Engineer: The target is a DUF1364 domain-containing protein from Pseudomonadota, possibly a single domain of it. What is the site like?

Analyst: It combines helices, loops and a little strand, with hydrophobic, polar and charged side chains. All structures and binding effects here are computed, so however plausible, they remain predictions.

Engineer: The target sequence is: MTDLRKLARGQPCQLRLPGICNHDNETTVLAHVKAGWCGSSKPPDICGIWMCSNCHDVFDGRRYSEYSRTELDAEALRALTQQLVWYVRHGVVRW

The starting binder, a nanobody, is: QVQLVESGGGLVQAGDSLRVSCAGSGFTFSKVLMGWFRQAPGKEREFVASIISRGYPLYADSVRGRFTISRDNAESMMYLQMNSLKPEDTAVYYCAAYNPYDPSSYFGPEYAYWGQGTQVTVSS

The two are predicted to dock like this:
């Protein structure tokens, strides 16, 4: 079973918010996207994006930015779809 | 300039083992996702295995349990130990390296650098 959290370590940030992204792969974690989820539990790891620390803090609302929630969610959608293709290519997800 | 050079290919019998190697130069090897791909005649190139900078491996289903990828960052080497080889493993094996420094890529990270390949032939 692939450990998606370990896989995210050292990967380039997929959110890549202009003006926010630090481009520091050493800070990258698997950041869970809650769009479409309710309650206090976090989504499954497959619903995660490789994000650098700066993008992760902005996306989760821990740090201010000029980006609206709608803009952040649109970038997350792009990043999730790109990451799903990557997972299929590398045998993480069978299609 | 980035260079990837594969070695260790050859002709073996089914059930045998073989180790192929990739030497990388012209980049900071220890920070780069590395992978092995293979291409059999008349087929599309396919993923075999990859290993992130910190050493976590990924495998295609067809090779999981038989192949072991590893890396030696001090020597800038990546290895693929291939055990229990089958005739369907016959292919040219390519070393590939990720380009983590292309933040302008709209479609996300891709393997940007490729070696010339090493032939592995498994006879029955």

Numbering is sequential along each chain, not by an antibody scheme. Which direction does predicted binding move with Y56T, in the binder's CDR2?

Analyst: Downward. A small polar side chain replaces an aromatic ring, but neither the start nor this variant has a reliable pose, so contacts cannot say why.

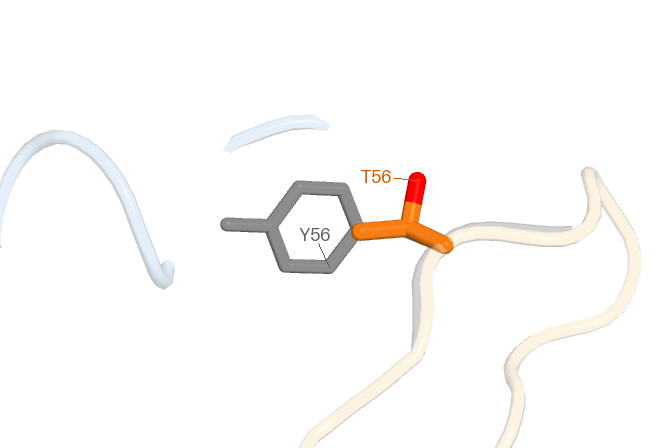
Y56T, with the old binder overlaid on the new pose, in the close-up colours of gray for old, orange for new and blue for target residues, none near enough to draw here. Only one of the repeated predictions is pictured each time, with dashes for its possible hydrogen bonds; a bond that most other predictions lack is treated as absent in the text.

Engineer: True or false: Y56W changes predicted binding very little.

Analyst: False; it deteriorates. The larger ring also leaves the binder's placement uncertain, and tyrosine stays.

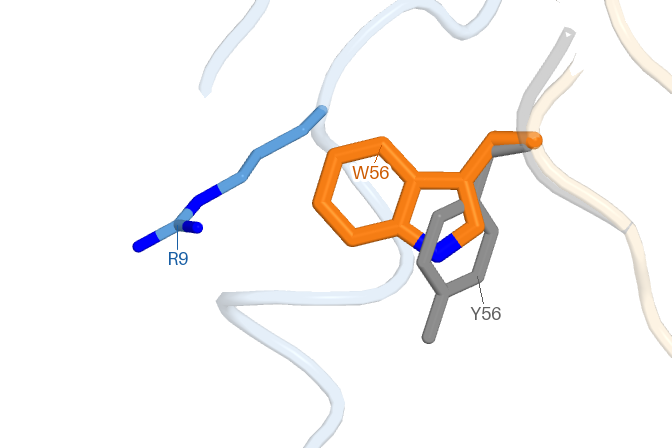
Y56W near target R9, with the old binder overlaid on the new pose.

Engineer: F107Y, in CDR3: keep or toss?

Analyst: Toss; modelled binding worsens. The substitution only adds a hydroxyl, and without a dependable pose the cause is unclear.

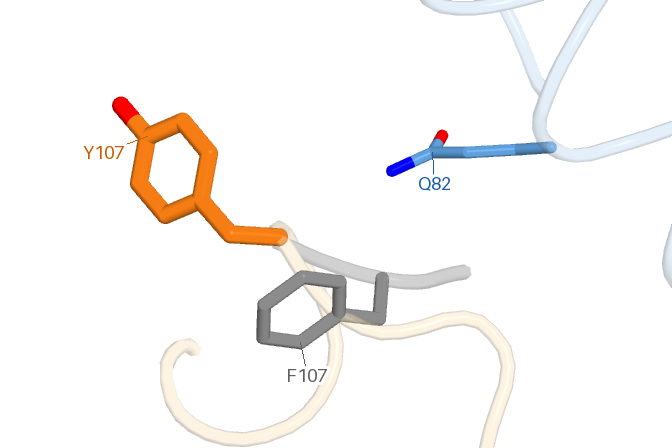
F107Y beside target Q82.

Engineer: Would L33N in CDR1 with I52V in CDR2 be expected to raise or lower binding?

Analyst: Raise it, most likely, and a credible pose appears. Binder N33 hydrogen-bonds to target Q11, amide to amide, while binder V52 rests against the ring of target W86. Both pairings make chemical sense, though neither substitution can take sole credit. This becomes the best design so far.

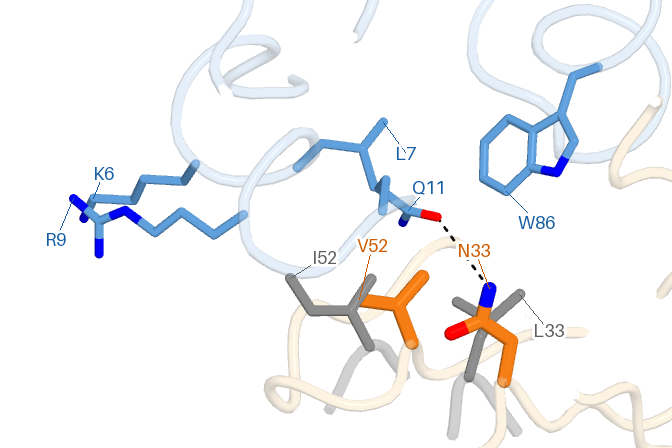
L33N and I52V with target K6, L7, R9, Q11 and W86.

Engineer: From there, which way does predicted binding go with L58Y, in CDR2?

Analyst: Sharply downward. The leucine nestles among target L7, W86 and V92, and with tyrosine the pose becomes unreliable. That hydrophobic patch probably cannot accommodate a longer, rigid ring with a polar tip.

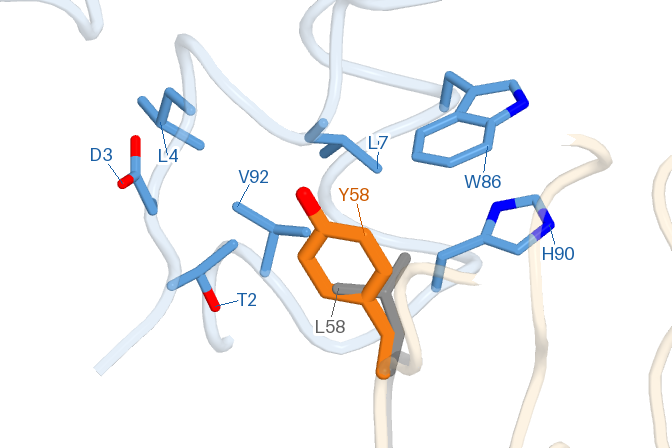
L58Y overlaid on the earlier pose, among target residues including L7, W86, H90 and V92.

Engineer: True or false: S53R, also in CDR2, leaves modelled binding much as it is.

Analyst: False; it declines. Serine only grazes target G10, and arginine leaves no trustworthy pose. A long, charged side chain may be too much so close to the target's backbone.

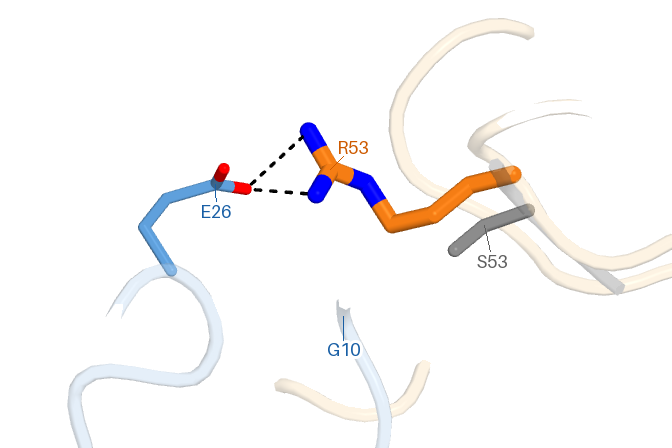
S53R with target G10 and E26.

Engineer: Keep or toss Y98E, in CDR3?

Analyst: Keep; predicted binding improves greatly. Glutamate preserves the tyrosine's hydrogen bond to target W86 and adds a salt bridge to target R89, so a negative charge seems to suit this helix.

The pose shifts too. Binder F47 meets target G91, and binder Y106 trades target R16 for P12 while its backbone bonds to R89. Binder P100 and Y101 leave target P12 and N25, respectively. The gain may therefore reflect more than the salt bridge.

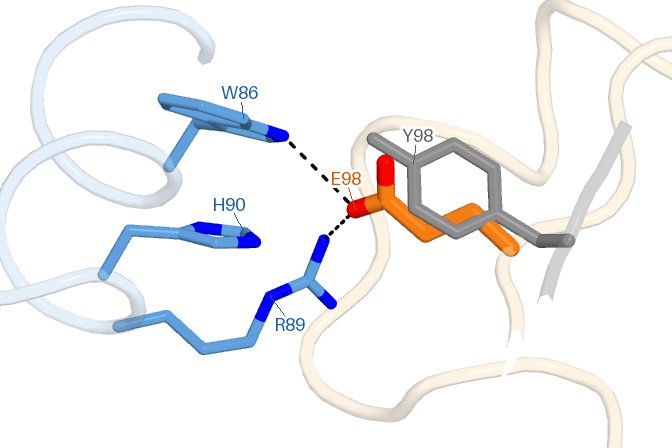
Y98E with target W86, R89 and H90.

Engineer: Relative to this new best design so far, should N33D raise or lower binding?

Analyst: Lower it considerably, the prediction says. Asparagine hydrogen-bonds to target Q11, whereas aspartate leaves the pose in doubt. Their shapes are nearly identical, so the likely cause is the added charge or the missing hydrogen-bond donor.

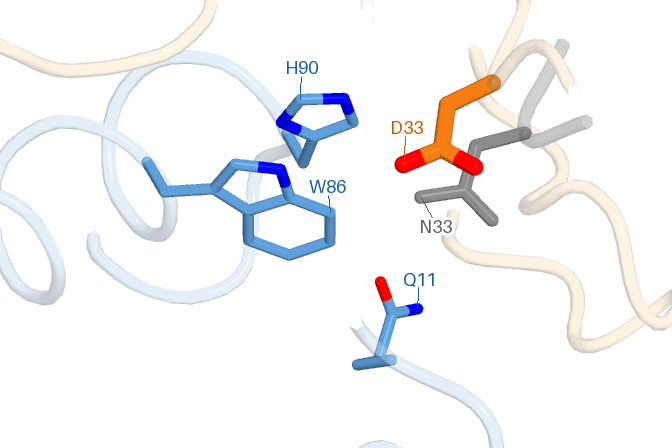
N33D with target Q11, W86 and H90.

Engineer: Where does modelled binding head with R54G, in CDR2?

Analyst: Downward. Arginine lies along target R9 and G10 and forms a salt bridge with E26; glycine merely brushes R9. In the shifted pose, binder S53 and Y106 find hydrogen bonds to target G10 and Q82, but binder E98 loses its salt bridge and other contacts go. Reach and positive charge both appear useful here.

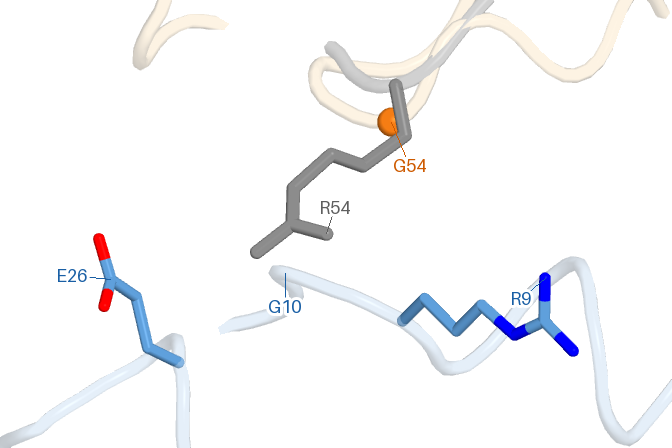
R54G with target R9, G10 and E26.

Engineer: True or false: E98M with F107S, both in CDR3, makes little predicted difference.

Analyst: False; binding deteriorates in the model. Methionine touches target W86 but gives up the hydrogen bond and salt bridge. Phenylalanine lies against target Q14, R16 and Q82, while serine just skims the last two. The pose moves, taking binder V52 off target L7 and W86 and bringing binder R54 near the like charge of target R9. Either substitution could be responsible.

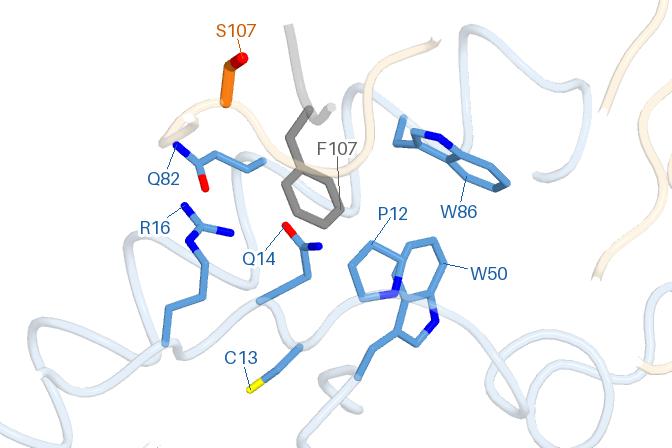
F107S among target residues including Q14, R16 and Q82.

Engineer: Y56I together with E98P: keep or toss?

Analyst: Toss; expected binding worsens. Binder Y56 covers target T2, D3, K6 and L7 and hydrogen-bonds to the D3 backbone, whereas isoleucine reaches only K6 and L7. Proline at binder position 98 holds no lasting contact. Binder R64 gains a bond to the target G91 backbone, but binder V52 and L58 each lose a hydrophobic partner. The blame cannot be divided between the substitutions.

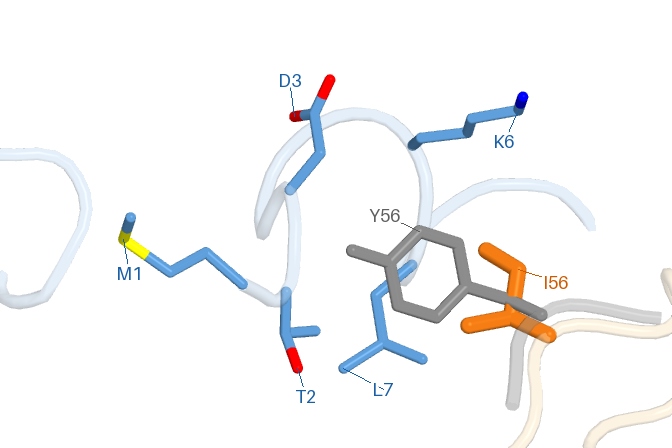
Y56I with target M1, T2, D3, K6 and L7.

Engineer: Would you expect S50D, in the binder's CDR2, to raise or lower binding?

Analyst: Lower it, most likely by a lot. Serine hardly meets target H90, while aspartate presses against it and forms a hydrogen bond, so the contacts don't explain the drop. Perhaps burying a charge costs more than that bond repays.

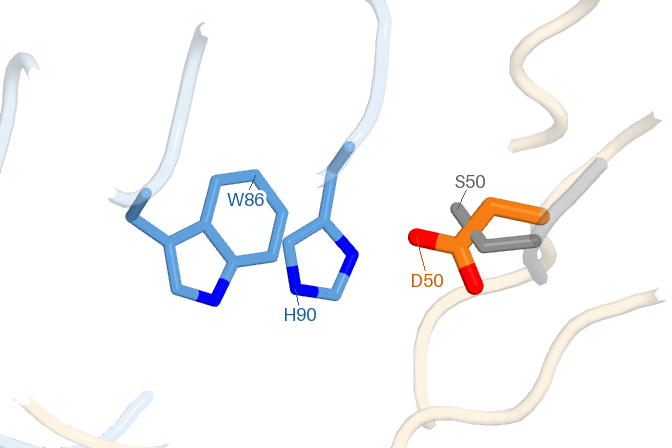
S50D with target W86 and H90.

Engineer: Which direction does predicted binding take with R54K plus P109L, in CDR2 and CDR3?

Analyst: Upward, so both carry forward. Lysine retains arginine's contacts with target R9 and G10 and its salt bridge to E26. Proline scarcely reaches target R89, whereas leucine leans on W86 and bonds to R89 through its own backbone. The individual contributions are unknown. The gain comes despite binder E98 losing its salt bridge, and binder F47 and Y106 leaving target G91 and P12.

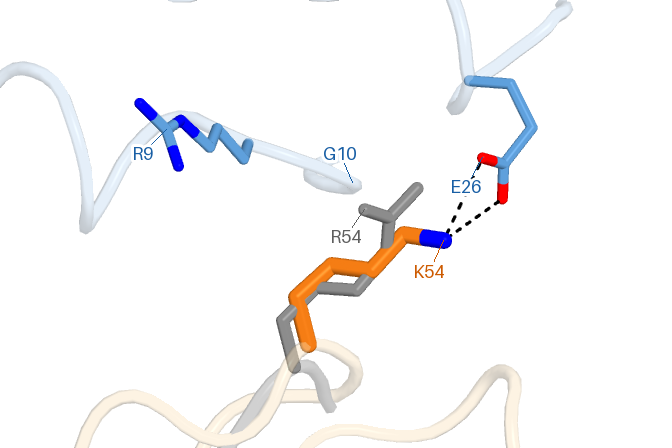
R54K with target R9, G10 and E26.

Engineer: True or false: against the best design so far, L58V with CDR3's Y106D changes little.

Analyst: False; predicted binding falls steeply. Leucine spans target L7, W86, H90 and V92, but the shorter valine reaches only G91 and V92. Neither residue at binder position 106 makes a steady contact, and new contacts from binder F47 and E98 don't rescue the variant. An underfilled hydrophobic patch is a plausible cause, though the added charge could matter too.

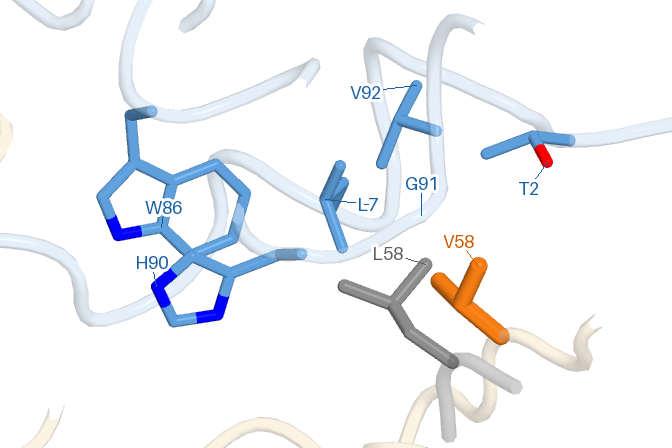
L58V among target residues including L7, W86, H90, G91 and V92.

Engineer: Is Y111F, in CDR3, one to keep or toss?

Analyst: Keep; modelled binding improves. Tyrosine both touches and hydrogen-bonds to target H90. Phenylalanine gives up the bond but lies against R89 as well as H90, and binder S50 and E98 now hydrogen-bond to H90. Removing the hydroxyl may free the histidine for better partners.

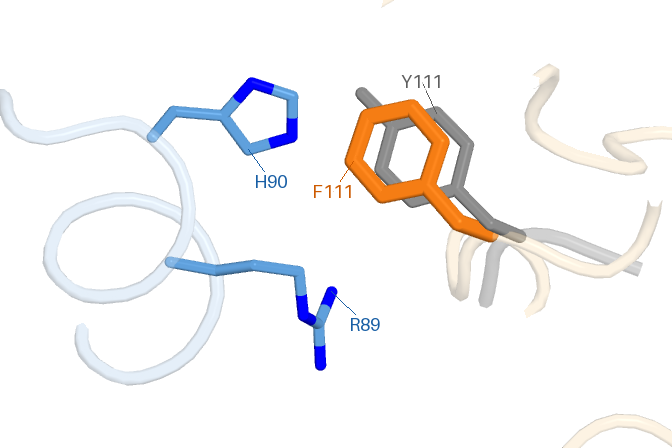
Y111F with target R89 and H90.

Engineer: Should N33V combined with L58Y raise or lower binding from there?

Analyst: Lower it markedly, by prediction, and the pose is no longer dependable. Valine cannot reproduce the asparagine's hydrogen bond to target Q11, and tyrosine again displaces the leucine from its hydrophobic patch. L58Y is very damaging alone in the earlier variant, so this says little about valine itself.

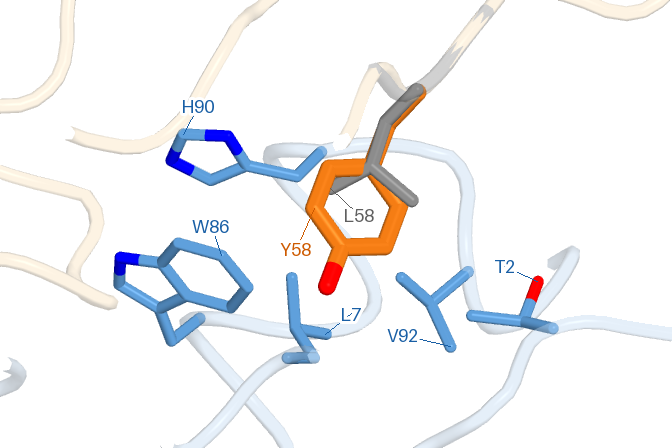
L58Y overlaid on the earlier pose, with target T2, L7, W86, H90 and V92.

Engineer: Which way does predicted binding move with L109G?

Analyst: Nowhere; it stays about flat. Leucine here contacts target P12, W50 and W86, while glycine only grazes W86, R89 and H90. Binder F111 loses target R89, but binder E110 settles against it and the G108 backbone bonds to it. The loop appears to compensate, suggesting the leucine's bulk is dispensable. The substitution is not carried forward.

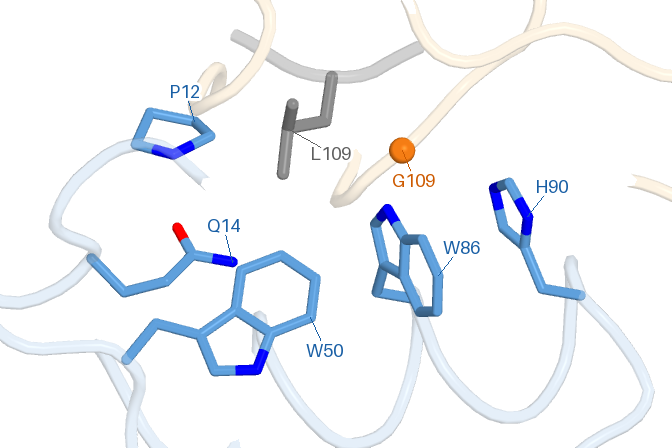
L109G with target P12, Q14, W50, W86 and H90.

Engineer: Which design is best overall?

Analyst: The one carrying L33N, I52V, R54K, Y98E, P109L and Y111F. It is predicted to bind far better than the start, with a confidently modelled interface.

Its sequence is: QVQLVESGGGLVQAGDSLRVSCAGSGFTFSKVNMGWFRQAPGKEREFVASIVSKGYPLYADSVRGRFTISRDNAESMMYLQMNSLKPEDTAVYYCAAENPYDPSSYFGLEFAYWGQGTQVTVSS

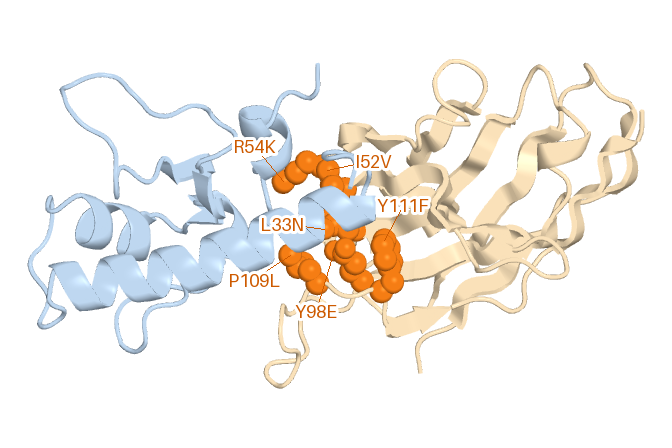
The final complex, with the target pale blue, the binder pale orange and side chains that differ from the start as orange spheres.

Engineer: So what does this target want from a binder?

Analyst: The predictions favor medium-sized aliphatic side chains over target L7 and W86, supplied by binder V52 and especially L58. Around them, they favor a neutral amide at binder 33 for target Q11, a long positive residue at 54 for target E26, and tyrosine at 56 along the target's N-terminus.

Facing target W86 and H90, they favor glutamate at binder 98 and a small, neutral serine at 50. Phenylalanine suits binder 111, against target R89 and H90, and 107, against target Q82. In the framework, binder F47 touches target H90 and binder D61 pairs with target R94, though neither is varied. Binder 109 accepts leucine or glycine.

The predictions argue against aspartate at binder 33 or 50, arginine at 53, glycine at 54, threonine or tryptophan at 56, and tyrosine at 58 or 107. An extra hydrogen bond is no guarantee of better predicted binding here; size and charge seem to matter at least as much.